The target was a YgiT-type zinc finger domain-containing protein from Paenibacillus.

Target sequence: MEKRCPCGDVMPMKLRTVIYSGKVEIDNVPIYTCPSCNRSEVFPVVKPDLTGLIGKLGAKPDKKTYLFNEVNELADLLVEAYQVRKSTDIAVVKPLTEERINMLLDLYTIAKSTGDEVWIAEIEKRLHQLSTMS

Starting minibinder sequence: MIRRVINDNLEKYESGEITVVELLERLLEQLDELEKEGIDPRKVRRMMKIISKILKRARARAAREKGGSGNN

Structure prediction before any mutation:
């Protein structure tokens, strides 16, 4: 899990904490960080969910810690990869992605059979988030 | 194992033998047994967490549909 920085170096993706308003900690956010020029970028795929979470907090939030991986399936996959292998390298992430897609497809079969539109939409969102890994 | 649990219970649901609430309850119970046997426990735990959330919503929906007396 990496991208090329404009400076020419490789930017590894790491799970980091975002601080909002000095009071809210949002843990497990996937962020590219360049070791040479210190440029950082939130992984674009997860950025809408991060922005959405922050938007719901308002201007004067209470002190609280949120786990970003609770609202984003890709972030949760990366937490699992780090817990299992202490790595977010593609060789670690890819097999875990396949396992998680398999799990979500099993749940999707159930959801489709029940006709629960809310559940179907939730699973489709989670599958879409994972599909960007490959 | 997991797919067999799913398919067996879906067959009962699709035939009308069980309700959607009963389907989800049976899935949780049978998946819990797979976890206790050590069968793919990370996957099973994650599935059970998602199914539990959906079951809570399904029970609330069923309760609203039966909120009056005597319509069974």
């Amino acid at each position: 899990m990496e991208k090329r920085c404009p400076c020419g170096d490789v930017m590894p993706m790491k799970l980091r904490t975002v601080i909002y308003s000095g009071k809210v900690e949002i843990d497990n956010v996937p962020i590219y960080t360049c070791p040479s020029c210190n440029r950082s970028e939130v992984f674009p795929v997860v950025k809408p969910d991060l922005t959405g979470l922050i938007g719901k907090l308002g201007a004067k939030p209470d002190k609280k810690t949120y786990l970003f991986n609770e609202v984003n399936e890709l972030a949760d996959l990366l937490v699992e990869a780090y817990q299992v292998r202490k790595s977010t390298d593609i060789a670690v992430v890819k097999p875990l992605t396949e396992e998680r897609i398999n799990m979500l497809l099993d749940l999707y079969t159930i959801a489709k059979s029940t006709g629960d539109e809310v559940w179907i939409a939730e699973i489709e969102k989670r599958l879409h988030q994972l599909s960007t890994m490959s | 194992m997991i797919r067999r649990v799913i398919n067996d219970n879906l067959e009962k649901y699709e035939s009308g033998e069980i309700t959607v609430v009963e389907l989800l309850e049976r899935l949780l119970e049978q998946l819990d047994e797979l976890e206790k046997e050590g069968i793919d426990p990370r996957k099973v735990r994650r599935m059970m967490k998602i199914i539990s959330k959906i079951l809570k919503r399904a029970r609330a929906r069923a309760a609203r549909e039966k909120g009056g007396s005597g319509n069974n």

All structures and changes in binding described here were predicted computationally rather than measured.

Under the Glu14Met edit, interaction with the target was predicted to be strongly disfavoured relative to the starting design. Glu14, in binder helix 1, had hydrogen-bonded to target Ser113, whereas methionine only grazed that residue. A carboxylate is the better partner for a serine hydroxyl, although the lost bond alone may not account for so large a drop. The starting design remained the running best.

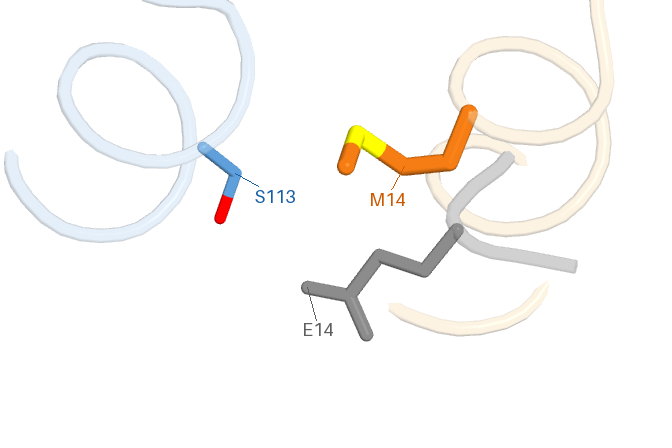
Glu14Met beside target Ser113, with the old side chain in gray, the new one in orange and the target in blue. These views use one predicted model apiece and draw its polar contacts as dashes; only those that persist from model to model count as bonds in the text.

Ile54Leu, in helix 3, left the binder sticking about as tightly as before in the model. Both isomers rested against target Trp119, and a salt bridge from binder Lys53 to target Glu122 disappeared at no evident cost. The edit was not kept.

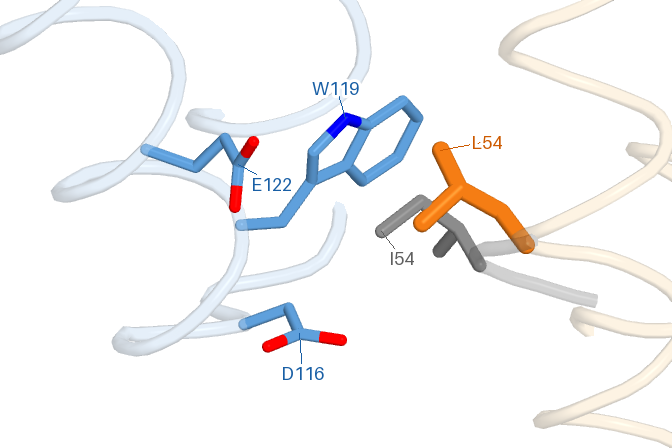
Ile54Leu with target Asp116, Trp119 and Glu122.

The Leu24Asp design looked like a large step backward in predicted binding and was discarded. Leu24, in binder helix 2, had lain against target Trp119, and the variant could not be placed reliably on the target. Putting a charge in a hydrophobic spot was a plausible cause.

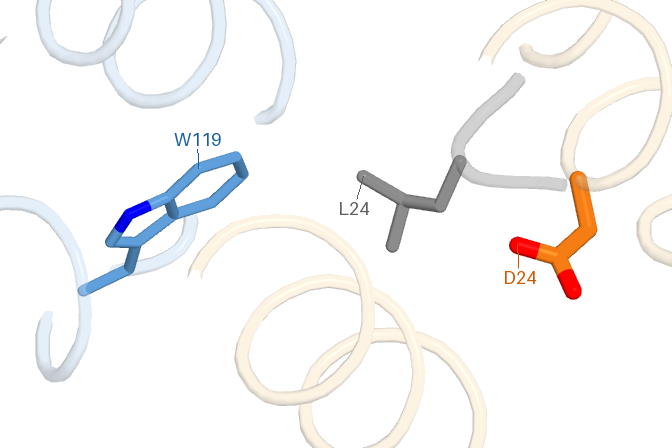
Leu24Asp laid onto the earlier design's pose, with target Trp119.

For Met47Ile, computed affinity worsened sharply, and the edit was dropped. Met47, in binder helix 3, had nestled against target Met103 and Leu107; with isoleucine, no dependable binding mode emerged. Since both side chains are nonpolar, shape or reach probably made the difference.

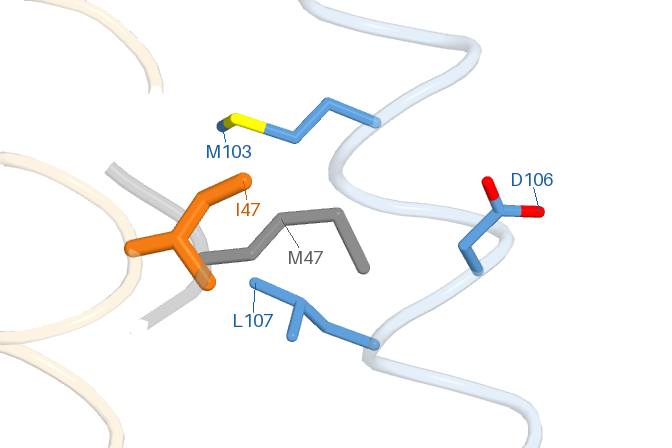
Met47Ile with target Met103, Asp106 and Leu107.

When Met47Leu was tried, modelled binding fell steeply, leaving the running best unchanged. The complex was again too uncertain to show what became of the contacts with target Met103 and Leu107. Leucine suits helices well, so the result suggested a need for methionine's long, flexible, unbranched chain.

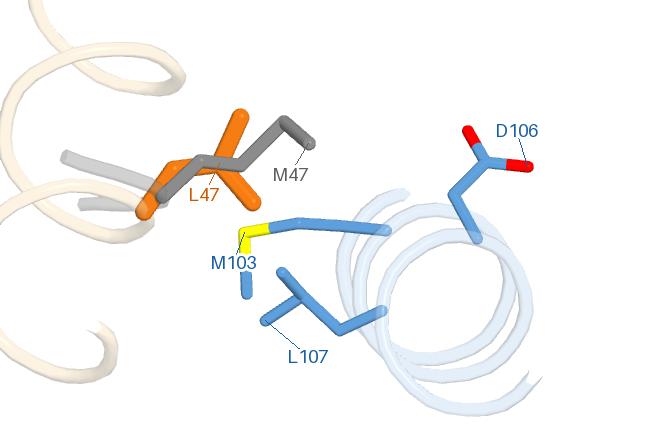
Met47Leu with target Met103, Asp106 and Leu107.

With Arg57Met, in helix 3, the interaction was predicted to be essentially unaffected. Methionine preserved arginine's contact with target Val118 but gave up its salt bridge to target Asp116. Elsewhere, binder Ile6 left target Asp106, binder Lys53 approached the like-charged target Lys125, and binder Glu14 lost its hydrogen bond to target Ser113. Neither that bond nor the salt bridge therefore seemed indispensable. The edit was not carried forward.

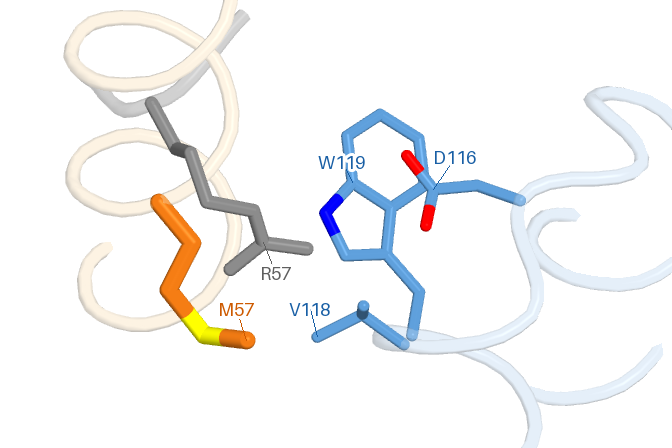
Arg57Met with target Asp116, Val118 and Trp119.

Tyr13Leu made the binder hold the target more tightly in the model, and this design became the running best. In helix 1, tyrosine had leaned on target Thr114, whereas leucine settled against the adjacent Ser113. Binder Ile50 also gained contact with target Trp119. The smaller side chain may have let the helices seat more comfortably, but the contacts gave no clear explanation: binder Leu10, Glu14 and Leu24 lost interactions with target Ile110, Ser113 and Trp119, respectively, and binder Arg42 drew near the like-charged target Arg85.

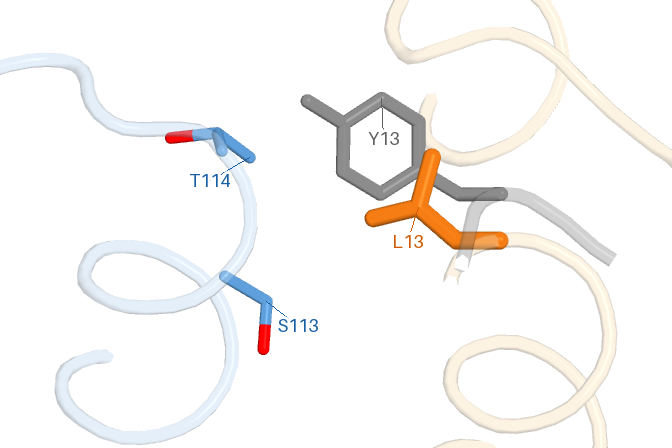
Tyr13Leu with target Ser113 and Thr114.

Added to the Tyr13Leu design, Ile54Ala looked neutral for predicted binding and was not retained. Alanine still touched target Trp119, and binder Leu24 and Ile51 now reached that ring too. These gains may have offset the smaller side chain and losses elsewhere, including the hydrogen bond from binder Lys43 to target Asn102.

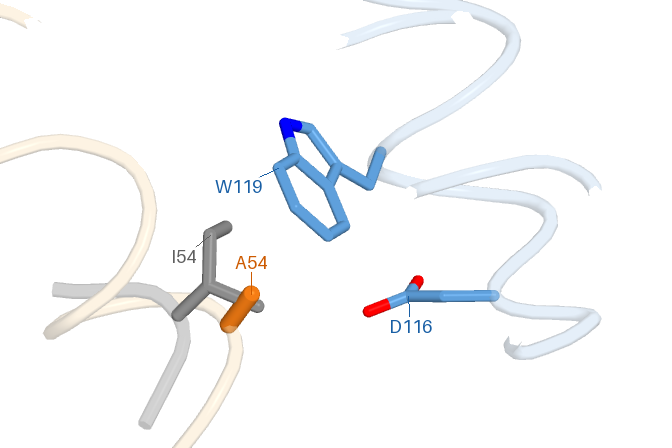
Ile54Ala with target Asp116 and Trp119.

For Ile51Val, predicted affinity worsened greatly, so isoleucine stayed. In binder helix 3, Ile51 had pressed against target Leu107, which valine scarcely reached. The two differ by a single methylene group, suggesting that this hydrophobic contact depended on a close fit.

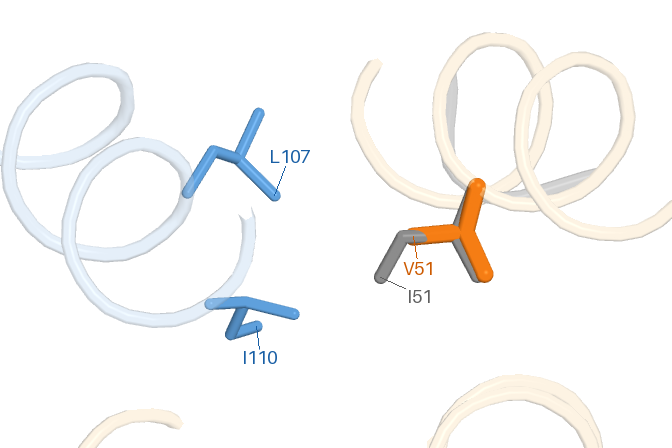
Ile51Val with target Leu107 and Ile110.

When Met47Val was tried, binding dropped according to the model, and the edit was set aside. Valine kept methionine's contact with target Met103 but fell short of Leu107, consistent with a need for reach. Nearby, binder Arg42 lost its salt bridge to target Glu99, and binder Lys43 its hydrogen bond to target Asn102.

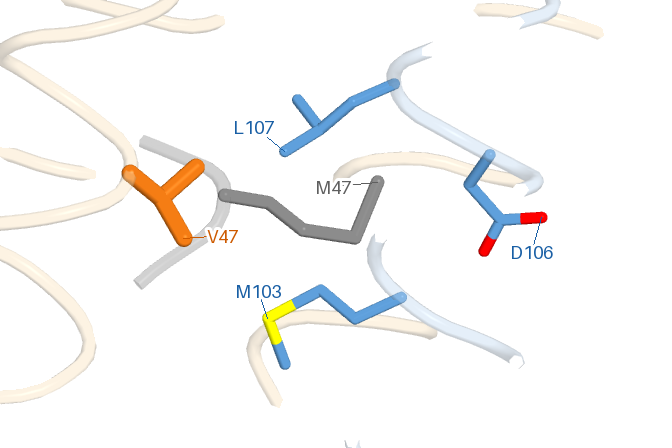
Met47Val with target Met103, Asp106 and Leu107.

Under Ile51Thr, the computed interaction was heavily disfavoured, and the running best stood. No trustworthy arrangement of the complex was obtained. Threonine is shorter than isoleucine and carries a hydroxyl, both of which would be expected to make it a poorer neighbour for target Leu107.

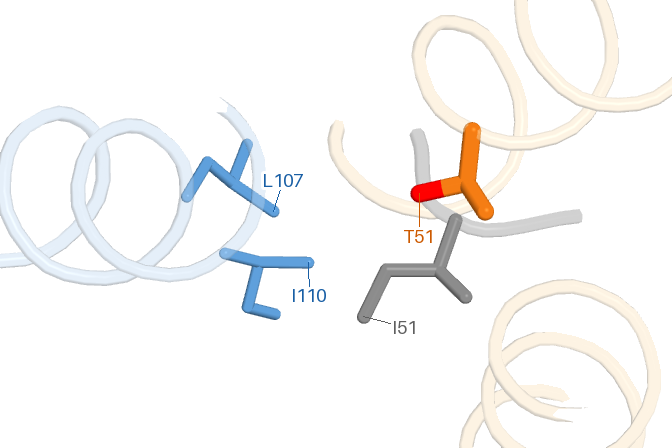
Ile51Thr with target Leu107 and Ile110.

Val20Ile made the binder stick far less tightly in the prediction and was rejected. In helix 2, isoleucine retained valine's contact with target Thr114 and added one with Trp119. However, binder Leu10 parted from target Thr109, and binder Arg42 from target Glu99. The extra bulk may have disturbed the fit elsewhere, although these changes did not readily explain the size of the loss.

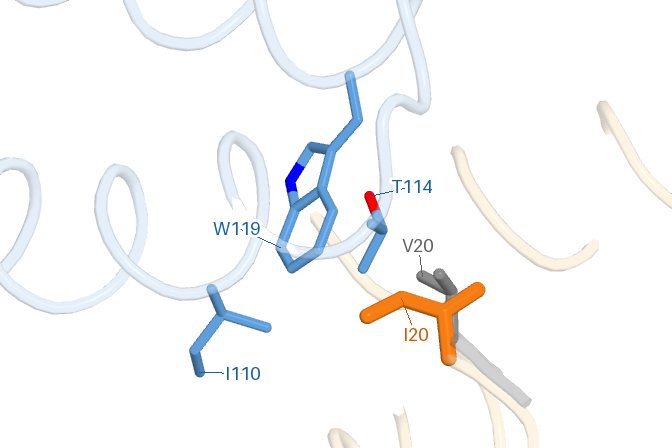
Val20Ile with target Ile110, Thr114 and Trp119, the old binder laid onto the new pose.

The Met47Phe design appeared to be a major setback for modelled binding and was not kept. The ring touched target Met103 and Leu107, as methionine had, and also met Asp106, while binder Arg42 and Lys43 lost their links to target Glu99 and Asn102, respectively. Reaching Leu107 was apparently not enough; together, the substitutions here suggested that methionine's slim, flexible shape also mattered.

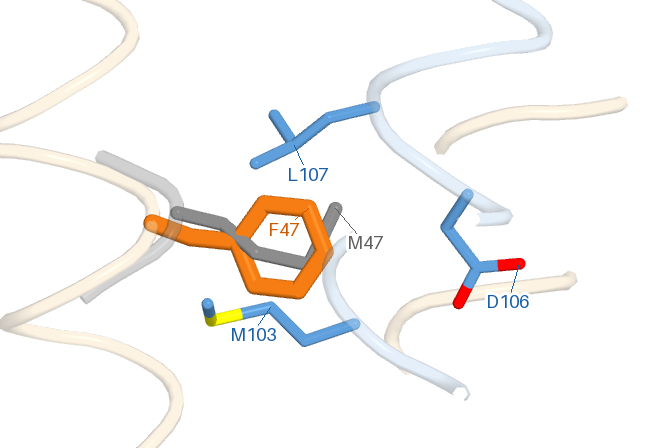
Met47Phe with target Met103, Asp106 and Leu107.

For Lys43Asn, in helix 3, expected affinity worsened, and lysine was retained. It had formed a salt bridge with target Asp106 and a hydrogen bond with Asn102 while lying along Met103. Asparagine stayed against Met103 but hydrogen-bonded to target Arg100 instead. The binder also shifted, bringing its Asp40 near the like-charged target Glu99 and separating its Arg42 from that glutamate. Poorer charge pairing probably contributed to the decline.

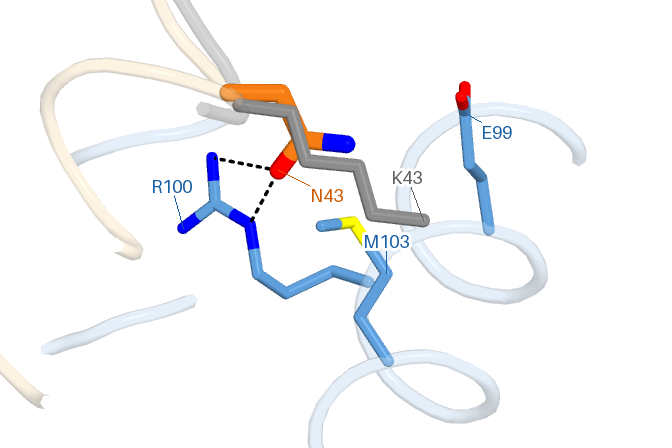
Lys43Asn with target Glu99, Arg100 and Met103, the old binder laid onto the new pose.

When Ile50Val was tried, predicted binding fell markedly, and the edit was discarded. Ile50, in binder helix 3, had spanned target Met103, Leu107 and Trp119, whereas valine reached only Met103. The shorter side chain presumably gave up packing without offering any new interaction of its own.

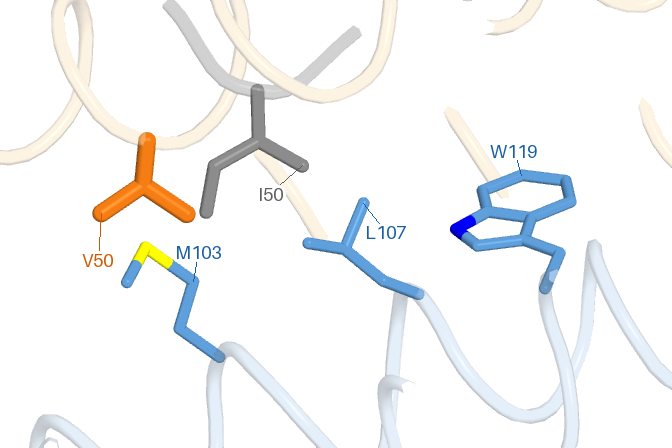
Ile50Val with target Met103, Leu107 and Trp119.

With Arg57Phe, the modelled interaction was strongly disfavoured, and the running best was unchanged. Arginine had paired with target Asp116 and touched Val118, but the variant's position on the target could not be established. Because methionine had been tolerated here, loss of the charge alone was an unlikely explanation, and the cause remained unclear.

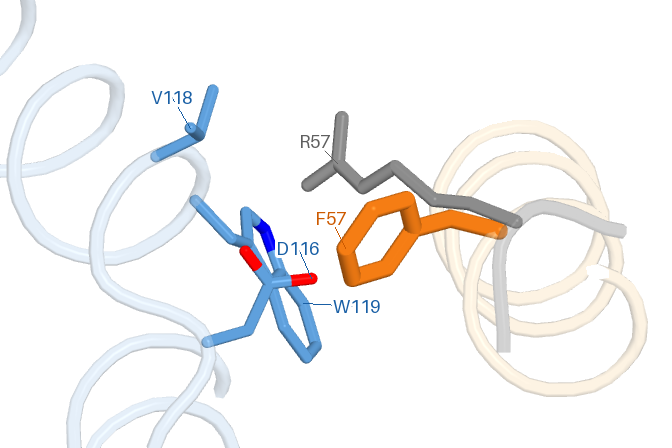
Arg57Phe laid onto the earlier design's pose, with target Asp116, Val118 and Trp119.

Arg46Ile greatly loosened the binder's predicted hold on the target and was not adopted. In binder helix 3, Arg46 had formed salt bridges with target Asp76 and Glu80 while lying against Arg100 and Met103. Isoleucine kept the packing and removed the like charge beside Arg100, but lost the salt bridges. The binder moved as well, rearranging contacts along helices 1 and 2. Attraction to the acidic residues seemed to outweigh any repulsion from target Arg100.

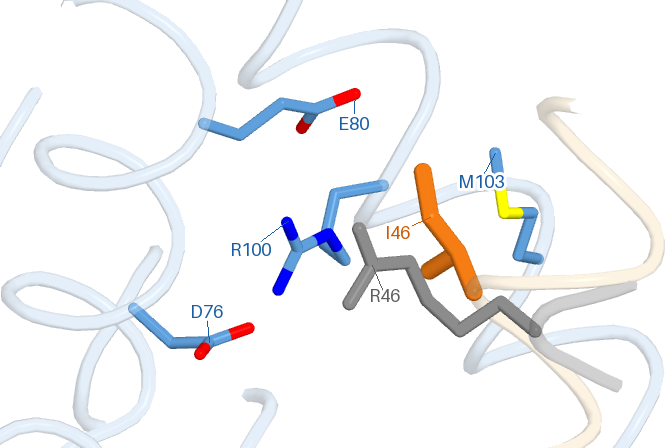
Arg46Ile with target Asp76, Glu80, Arg100 and Met103.

For Ile50Asp, computed affinity improved, and this design became the running best. Aspartate gave up isoleucine's contacts with target Met103 and Trp119, but stayed against Leu107 and formed a salt bridge with target Arg126. Binder Leu24 also regained target Trp119, and binder Arg57 added a salt bridge to target Glu122. Position 50 appeared to lie at the edge of the hydrophobic patch, where a short acidic side chain could make up for lost packing in a way that valine could not.

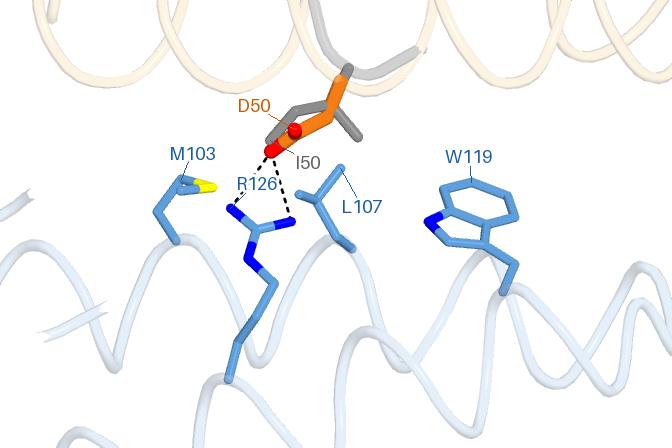
Ile50Asp with target Met103, Leu107, Trp119 and Arg126.

When Arg57Tyr was tried on the Tyr13Leu/Ile50Asp design, binding held roughly steady according to the model, and the edit was not kept. Arginine's salt bridges to target Asp116 and Glu122 vanished, and tyrosine found no lasting partner on the target. Those bridges thus seemed to add little overall. The contacts did not explain why tyrosine was tolerated when phenylalanine, in an earlier background, was not.

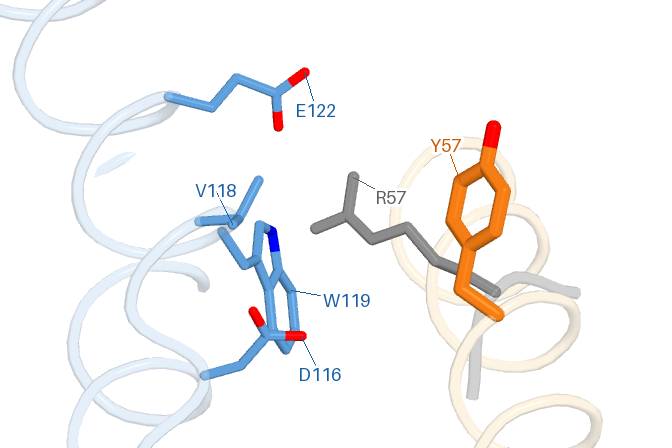
Arg57Tyr with target Asp116, Val118, Trp119 and Glu122.

The best design overall was Tyr13Leu/Ile50Asp, which was predicted to bind far better than the starting design and had a confidently modelled interface.

Final sequence: MIRRVINDNLEKLESGEITVVELLERLLEQLDELEKEGIDPRKVRRMMKDISKILKRARARAAREKGGSGNN

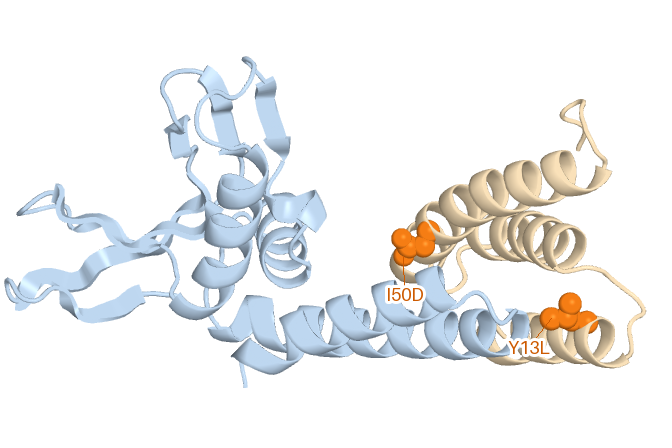
The final complex, with the target in pale blue, the binder in pale orange and the Tyr13Leu/Ile50Asp side chains as orange spheres.

Taken together, the predictions favoured a closely fitted hydrophobic centre over target Met103, Leu107, Ile110 and Trp119. On the binder, this meant flexible methionine at 47, the full length of isoleucine at 51 and leucine at 24. Next to target Ser113 and Thr114, the binder did better with leucine than tyrosine at 13, glutamate than methionine at 14, and valine than isoleucine at 20. Around the centre, the predictions favoured complementary charges on helix 3: binder Lys43 for target Asp106, binder Arg46 for target Asp76 and Glu80, and binder Asp50 for target Arg126. Binder Arg3 and Arg42 supplied further salt bridges, and Ile6, Leu10 and Leu27 further packing, but these were not varied. Binder position 54 accepted leucine or alanine, and 57 accepted methionine or tyrosine. The changes to avoid, as modelled, were branched or aromatic side chains at 47, shorter or polar ones at 51, valine at 50, an acid at 24, added bulk at 20, phenylalanine at 57, and removal of the positive charge at 43 or 46.